The target was a DUF5640 domain-containing protein from Bacilli, possibly just one domain of it, with this sequence: MSCFAFFTIFLLTACGASTQDNLQSQKWNVVATNGEAYTASFGQDTITFTFAGISMGFSYSIDGDVLTMERQDSDEGPISFNIEKNSDEYTFTAQTEDVKDQYGDLTLSEAK

The starting binder was a nanobody (VHH), with this sequence: QVQLVESGGGLVQAGGSLKVSCAASGRGARIYNAAWFRQAPGKEREFVSGIIFLGILRYADSVKGRFTISRDNTKNTVSLQMDSLKPEDTAVYYCAARVYEYSDDGEPTRRLYWGQGTQVTVSS

Predicted complex (target, then binder):
Amino acid sequence: MSCFAFFTIFLLTACGASTQDNLQSQKWNVVATNGEAYTASFGQDTITFTFAGISMGFSYSIDGDVLTMERQDSDEGPISFNIEKNSDEYTFTAQTEDVKDQYGDLTLSEAK
Amino acid sequence: QVQLVESGGGLVQAGGSLKVSCAASGRGARIYNAAWFRQAPGKEREFVSGIIFLGILRYADSVKGRFTISRDNTKNTVSLQMDSLKPEDTAVYYCAARVYEYSDDGEPTRRLYWGQGTQVTVSS
């Protein structure tokens, strides 16, 4: 995949930034349907969620439009979300009712 | 206007118990993420316990097994039950919480608020 970083806008849109690359490029404000909100930072293989200076990490992977993540501090199994991009936002929709009941659906907007 | 109001602090002998509570004031305000911090004289503020992500409960190692955090959505409060108190638990305890609020102009907010603190003193 060839990437062209030029001064022109349409050449920037031709660069093959993956969903993961876009998520990694910045911090995100996250709002869950359960009412909770925090910030998220996507590392190479870990998402860090932060609230009031307290952080919690999940290992993650993205395959197509599916995010799978797993708590690093628990034997709780992996959970999965469908990823959808809407304009400047991402929506992570829980794949199962159990995940939705526990984690909700997530909306990510640019923190900056 | 939303404010977090702590209550329940006081003086207690070592081995005793206290329950501190944090309530959001304001019409329609609801507490979601919440944490308790404490600051002893001459020390930096430190994390004590929190409901930080998806209802997951966290505790500092120094309070595990002695303190219990809980949230009561019907009373819109977050509480910290502190058992087996020790003199080193003496501190001002602060509540920090994300509060969902509606405004009259129709844009709800989910801001992080800090209470002013409640003194807990544990005598030997």
């Amino acid at each position: 995949m060839s990437c062209f970083a030029f001064f022109t806008i349409f050449l920037l849109t031709a660069c093959g930034a993956s969903t993961q690359d876009n998520l990694q490029s910045q911090k995100w404000n996250v709002v869950a349907t359960n009412g909770e909100a925090y910030t998220a930072s996507f590392g190479q293989d870990t998402i860090t969620f932060t609230f009031a200076g307290i952080s919690m990490g999940f290992s993650y992977s993205i395959d197509g439009d599916v995010l799978t993540m797993e708590r690093q501090d628990s034997d709780e199994g992996p959970i999965s979300f469908n990823i959808e991009k809407n304009s400047d936002e991402y929506t992570f929709t829980a794949q199962t009712e159990d995940v939705k009941d526990q984690y909700g659906d997530l909306t990510l907007s640019e923190a900056k | 206007q939303v404010q977090l109001v702590e209550s329940g602090g006081g003086l207690v002998q070592a081995g005793g118990s206290l329950k501190v509570s944090c309530a959001a004031s304001g019409r329609g305000a609801r507490i979601y993420n919440a944490a308790w911090f404490r600051q002893a004289p001459g020390k930096e503020r430190e994390f004590v316990s929190g409901i930080i992500f998806l209802g997951i409960l966290r505790y500092a190692d120094s309070v595990k097994g002695r303190f219990t955090i809980s949230r009561d959505n019907t009373k819109n409060t977050v509480s910290l039950q502190m058992d087996s108190l020790k003199p080193e638990d003496t501190a001002v305890y602060y509540c920090a919480a994300r509060v969902y609020e509606y405004s009259d102009d129709g844009e709800p907010t989910r801001r992080l608020y800090w209470g002013q603190g409640t003194q807990v003193t544990v005598s030997s």

Residues are numbered sequentially along each chain, not by an antibody scheme. The site lay mostly on the target's strands, where F49, F51, I54 and M56 offered a hydrophobic surface beside E36, A37 and Y38, with Y103 on a nearby helix. All three of the binder's CDR loops reached it, as did its framework residues F37 and F47. Every complex described here was modeled, and every binding outcome was computed rather than measured.

The starting design served as the current lead for trial 1, which changed N to K at position 33 in CDR1 and R to T at position 58 in CDR2. N33 had rested against the target's E36 and F51 and hydrogen-bonded to its A37 backbone, while R58 had only grazed the target's S55 and M56. The predicted outcome was a loss of binding. No reliable pose emerged. Lysine may have been too long to replace asparagine's hydrogen bond, but the changes were not tested separately.

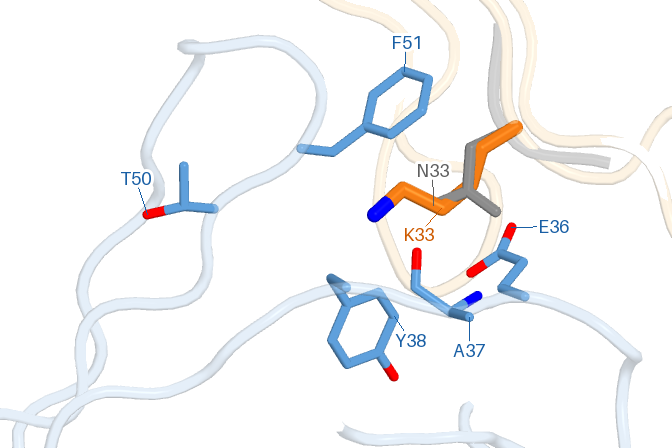
N to K at position 33, overlaid on the earlier design's pose near target E36, A37 and F51, with the old side chain gray, the new one orange and target residues blue. Each close-up shows one of several predicted models, with close polar atoms joined by dashes; the description keeps to bonds found in a majority of the models.

Trial 2 changed A to R at position 96 in CDR3, where alanine had lightly touched the target's F51. Predicted binding suffered. The model could not place this variant with confidence, perhaps because a long, charged side chain did not fit beside a hydrophobic surface.

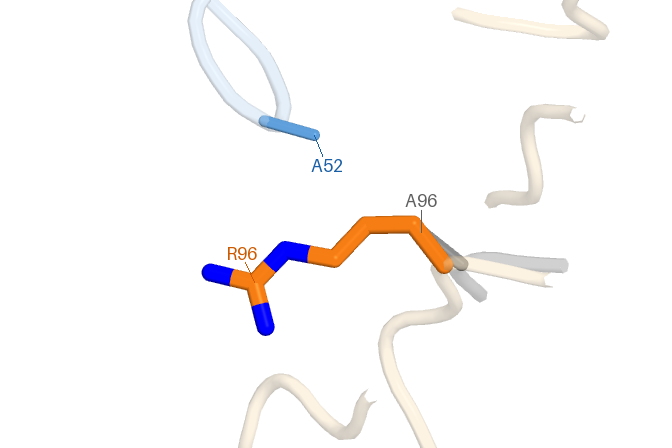
A to R at position 96, with target A52.

Trial 3 changed A to V at position 34 in CDR1 and L to Y at position 54 in CDR2. A34 had brushed the target's F51, and L54 had lain against its Y103 while making a backbone hydrogen bond to its E36. The pair produced tighter predicted binding and became the current lead. Y54 kept leucine's contacts and added packing and a backbone hydrogen bond with the target's Y38, while the binder's R110 reached the target's G35. V34 still made only glancing contact, so the new aromatic ring seemed the likelier contributor.

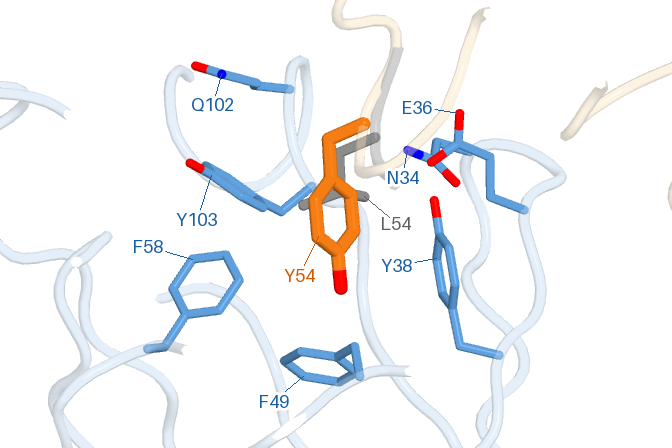
L to Y at position 54, with target E36, Y38 and Y103.

Trial 4 changed Y to W at position 54 and I to R at position 56. Y54 had sat against the target's Y38 and Y103, and I56 against its M56 and R71. Predicted binding went up sharply, and both changes entered the current lead.

W54 kept tyrosine's contacts, extended to the target's F49, F58 and L106, and hydrogen-bonded to the backbone of its Y103. R56 formed a salt bridge with the target's E76 and both packed against and hydrogen-bonded to Y103, although it lay near the like-charged R71. The larger ring probably filled a hydrophobic pocket while arginine satisfied its polar rim, but the share of each was unknown.

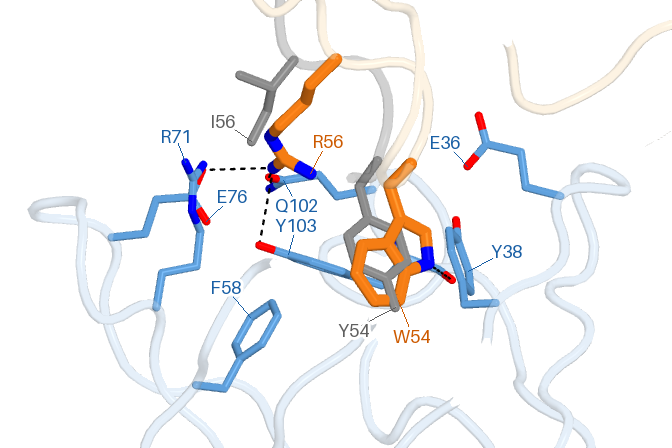
Y to W at position 54 and I to R at position 56, with target Y38, F58, R71, E76 and Y103.

Trial 5 changed F to M at position 53, where the ring had nestled among the target's Y38, F49, I54, S55 and M56. This binder was predicted to hold the target much less tightly. M53 touched the target's T50 and F51 but let go of its I54 and S55, and the binder's W54 lost its hydrogen bonds to the target's Y38 and Y103. A rigid ring may have been needed to brace the loop.

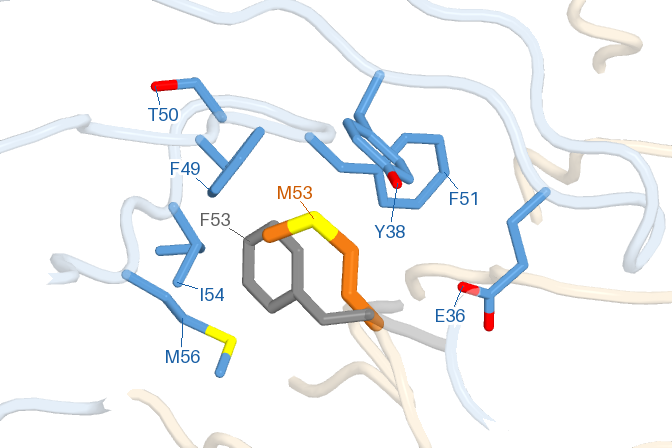
F to M at position 53, with target Y38, F49, F51, I54 and M56.

Trial 6 changed I to Y at position 52, which had packed against the target's F51 and I54. The outcome was a large predicted loss. No dependable pose was found, suggesting that the space suited to isoleucine could not take a bulky ring with a hydroxyl group.

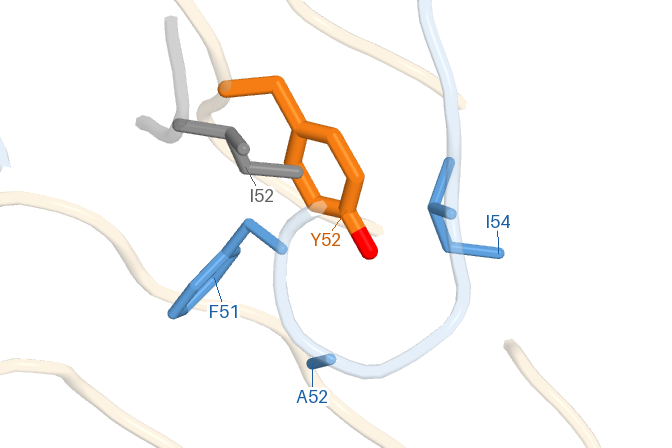
I to Y at position 52, with target F51, A52 and I54.

Trial 7 changed A to V at position 35 and W to E at position 54. A35 had skimmed the target's F51, and W54 had occupied the pocket lined by its Y38, F49, F58, Y103 and L106. Modeled binding suffered badly. V35 packed more closely on F51, but E54 packed only against the target's Q102 and Y103, and the binder's R56 lost its hydrogen bond to Y103. Trading a large ring for a charge in a hydrophobic pocket was the probable cause.

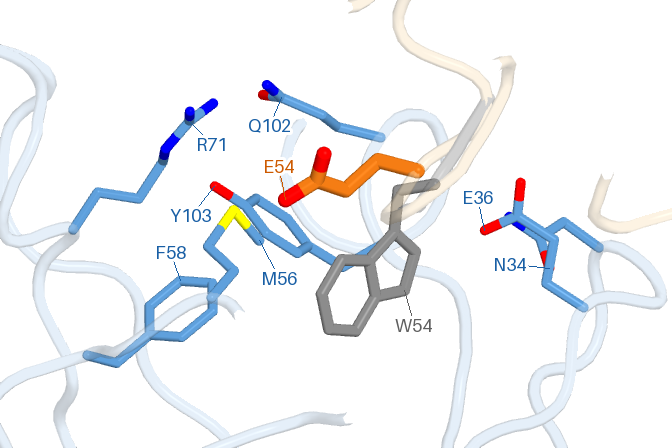
W to E at position 54, with target E36, F58, Q102 and Y103.

Trial 8 changed V to A at position 34, restoring the original residue where valine had just grazed the target's F51. This produced tighter predicted binding and became the current lead. Alanine touched F51 just as lightly, so the contacts did not explain the gain. The result did strengthen the inference that tyrosine had driven the improvement in trial 3.

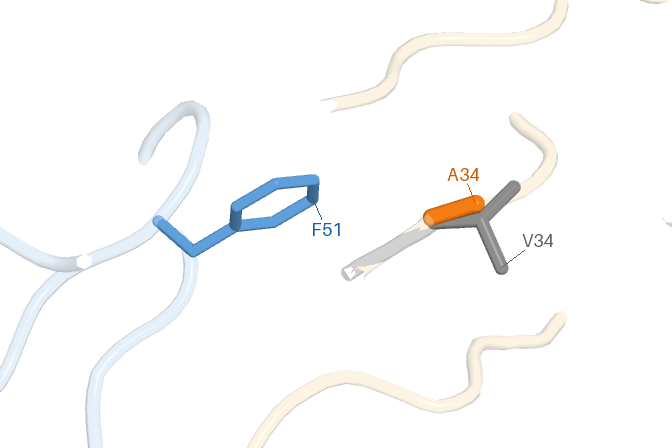
V to A at position 34, with target F51.

Trial 9 changed A to Y at position 97 and R to E at position 110, both in CDR3. A97 had been at the fringe of the target's F51, while R110 had lain along its V31 and A37 and hydrogen-bonded to its G35 backbone. Predicted binding fell steeply. Y97 gained no packing, and E110 made no lasting contact. Glutamate lacks arginine's reach and hydrogen-bond donors, though the added tyrosine may also have hurt.

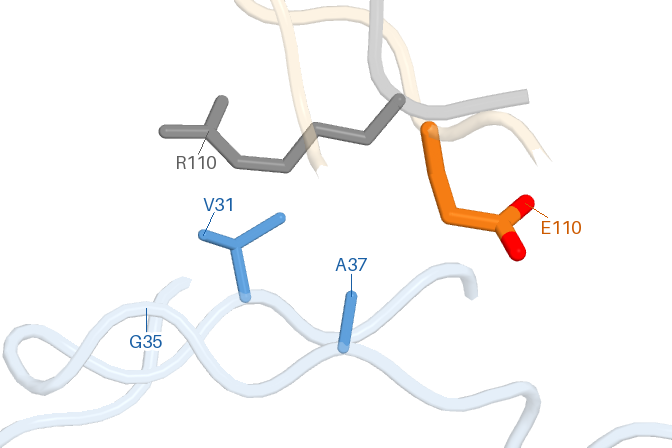
R to E at position 110, with target V31, G35 and A37.

Trial 10 changed L to I at position 112 in CDR3, which had rested on the target's F51 and A52. The variant was expected to bind far less tightly. I112 touched the same residues, but the binder's W54 lost the target's L106, and its R58 and R110 lost hydrogen bonds to the target's backbone. Branching closer to the main chain may have nudged the whole binder, showing how an apparently conservative change can matter.

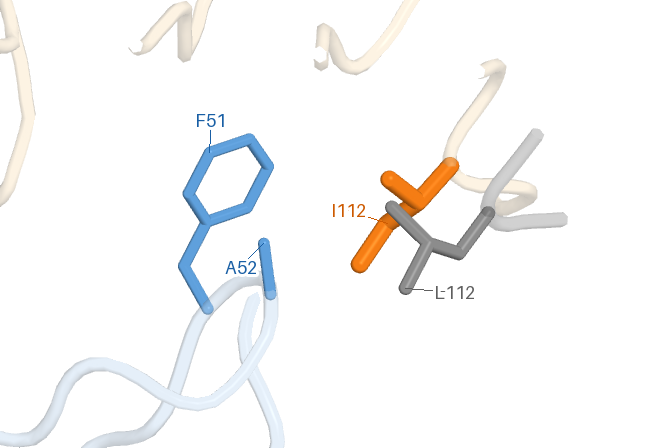
L to I at position 112, with target F51 and A52.

Trial 11 changed I to V at position 52 and A to R at position 96. I52 had pressed on the target's F51 and I54, and A96 had brushed its F51 and A52. The predicted outcome was a heavy loss, with no trustworthy pose. R96 had done similar harm alone in trial 2, so little could be concluded about valine.

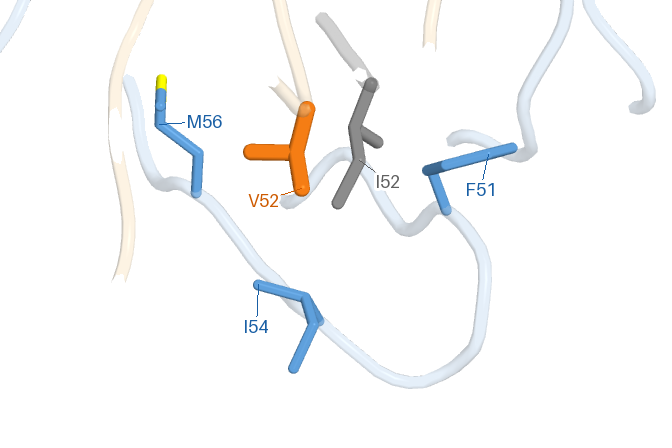
I to V at position 52, with target F51, I54 and M56.

Trial 12 changed Y to R at position 32 in CDR1 and R to L at position 110. Y32 had covered the target's N34, G35 and E36, and R110 had spanned its V31, G35 and A37. Computed binding suffered greatly. R32 retained only G35, and L110 only A37. Losing both a flat ring and a backbone hydrogen bond probably loosened this edge of the site.

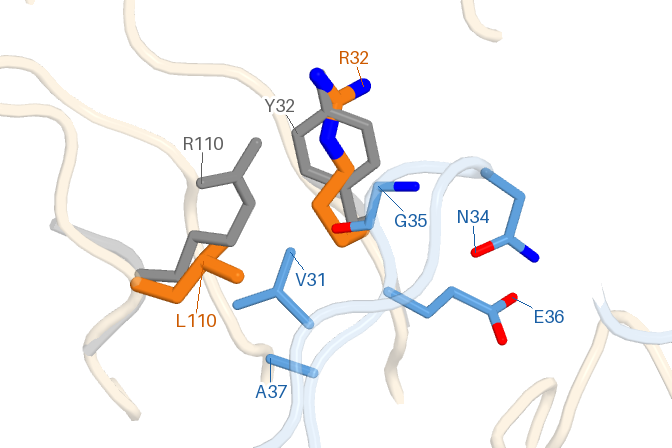
Y to R at position 32 and R to L at position 110, with target V31, N34, G35, E36 and A37.

Trial 13 changed F to W at position 53 and L to F at position 112. F53 had been surrounded by the target's Y38, F49, F51, I54, S55 and M56, while L112 had met its F51 and A52. The pair produced much looser predicted binding. The model gave no convincing pose, and either enlargement could have overfilled an already snug space.

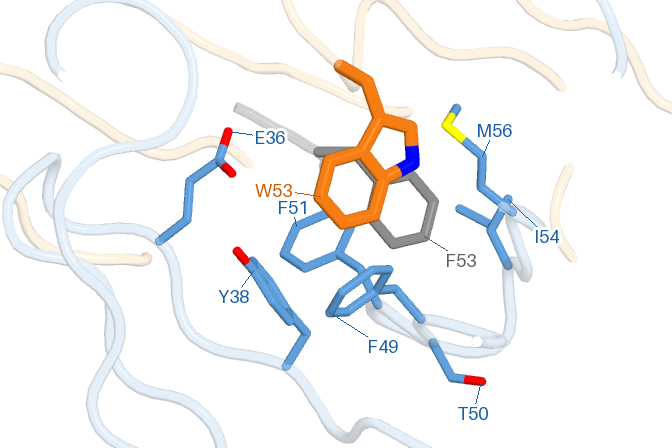
F to W at position 53, with target Y38, F49, F51, I54 and M56.

Trial 14 changed N to I at position 33 and L to Y at position 112. Both had touched the target's F51, with N33 also contacting its E36 and A37 backbone, and L112 its A52. Predicted binding dropped a long way. I33 added packing on the target's Y38 but lost the hydrogen bond, and Y112 lost A52. The contacts of the binder's CDR2 also rearranged, suggesting a disturbance beyond the changed positions.

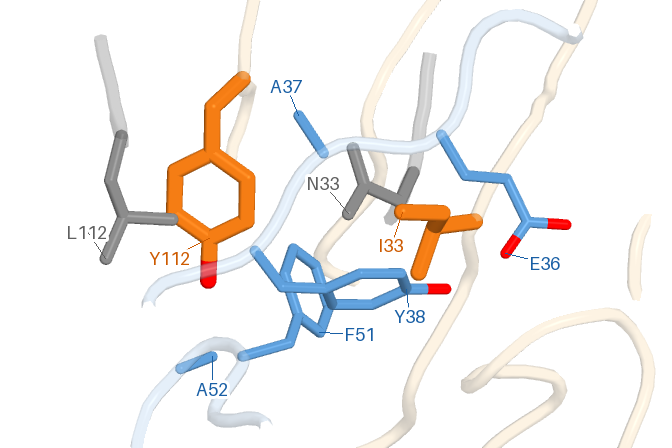
N to I at position 33 and L to Y at position 112, with target A37, Y38, F51 and A52.

Trial 15 changed I to M at position 52 and R to T at position 110. I52 had contacted the target's F51 and I54, and R110 its V31, G35 and A37. This binder was predicted to bind less tightly. M52 preserved isoleucine's contacts, whereas T110 had no stable partner, making the shortened side chain at 110 the likelier cause.

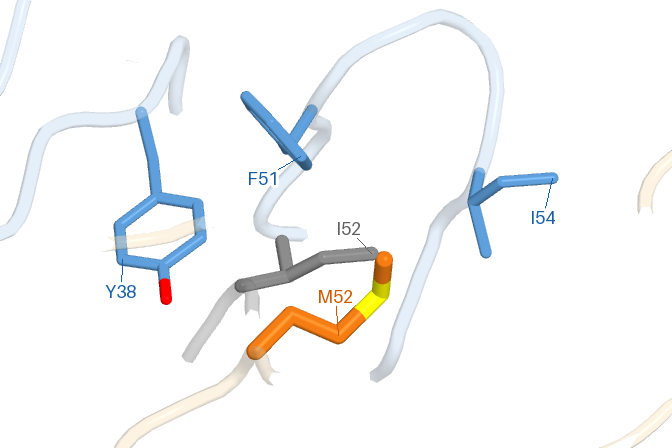
I to M at position 52, with target Y38, F51 and I54.

Trial 16 changed Y to L at position 32 and N to A at position 33. Y32 had lain over the target's N34, G35 and E36, and N33 had engaged its E36, A37 and F51. The outcome was a large loss in modeled binding. L32 kept only G35 and A33 only F51, and the binder's R110 lost its hydrogen bond. The smaller side chains apparently left this stretch of the target poorly held.

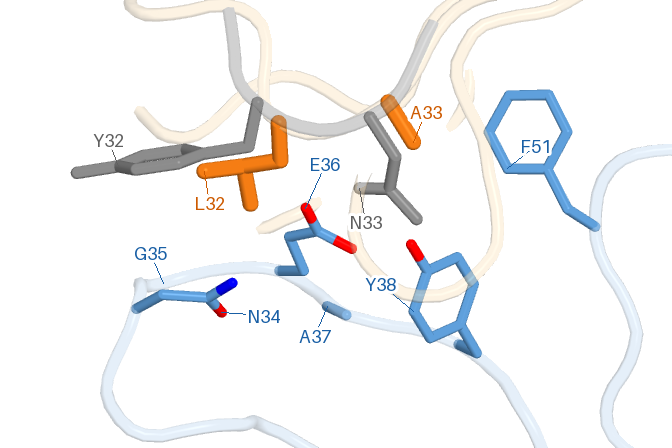
Y to L at position 32 and N to A at position 33, with target N34, G35, E36, A37 and F51.

Trial 17 changed F to R at position 53 and R to F at position 56. F53 had sat in the target's hydrophobic patch around F49 and F51, and R56 had bonded with its E76 and Y103. Predicted binding suffered severely, and the pose was uncertain. The exchange would plausibly have put a charge among nonpolar groups while removing a salt bridge.

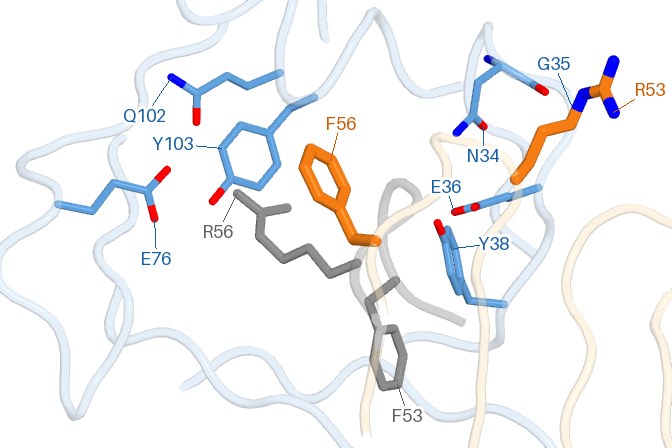
F to R at position 53 and R to F at position 56, overlaid on the earlier design's pose, with target Y38, E76 and Y103.

Trial 18 changed R to T at position 98 and L to G at position 112. R98 had leaned on the target's A37 and F51, and L112 on its F51 and A52. These changes produced far looser predicted binding. T98 only skimmed the surface and G112 made no consistent contact, which probably left F51 partly uncovered.

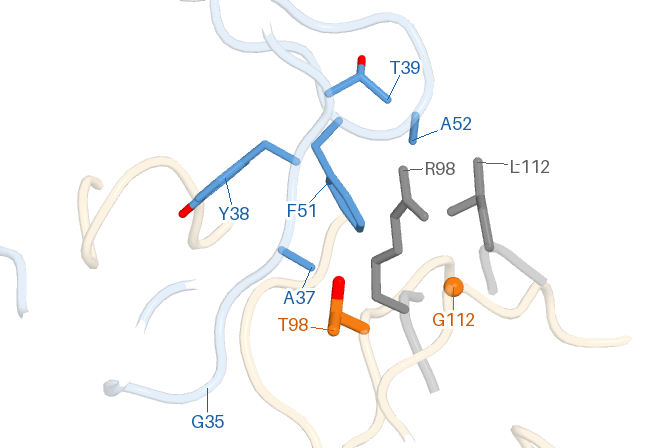
R to T at position 98 and L to G at position 112, with target A37, F51 and A52.

Trial 19 changed N to V at position 33 and R to S at position 110. N33 had hydrogen-bonded to the target's backbone at A37, and R110 at G35. Predicted binding went down markedly. No credible pose was obtained, possibly because valine's side chain cannot hydrogen-bond and serine's is too short to stand in for arginine's.

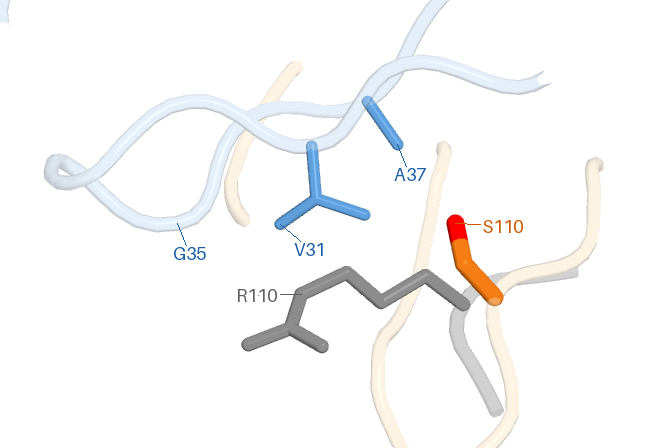
R to S at position 110, overlaid on the earlier design's pose, with target V31, G35 and A37.

The best design overall came from trial 8. It differed from the start by L to W at position 54 and I to R at position 56, had a confidently modeled interface, and was predicted to bind far better.

Its sequence was: QVQLVESGGGLVQAGGSLKVSCAASGRGARIYNAAWFRQAPGKEREFVSGIIFWGRLRYADSVKGRFTISRDNTKNTVSLQMDSLKPEDTAVYYCAARVYEYSDDGEPTRRLYWGQGTQVTVSS

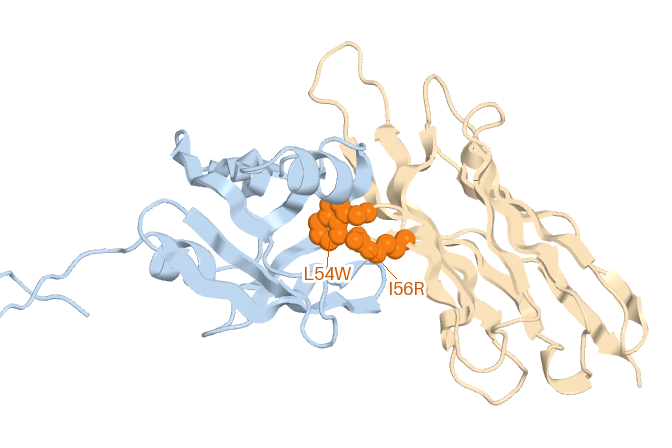
The whole final complex, with the target pale blue, the binder pale orange and the side chains that differ from the start as orange spheres.

Against this target, the predictions favored a large aromatic at binder position 54, with tryptophan reaching the pocket formed by the target's Y38, F49, F58, Y103 and L106. They favored pairing it with arginine at 56, within reach of the target's E76 and Y103. Around the target's F51, they favored closely fitted hydrophobic side chains: the binder's I52, F53 and L112, supported by the long arm of R98 and by the unchanged framework residues F37 and F47. Along the target's G35 to A37, the preferred binder residues were Y32 for broad packing and N33 and R110 for hydrogen bonds to the backbone, although these were only ever changed in pairs with another position.

The predictions argued against charge at binder positions 53, 54 and 96, extra bulk at 34, 52 and 96, and shorter side chains at 110. At 53 and 112, even the similar hydrophobic residues tried were disfavored, suggesting that shape mattered there as much as chemistry.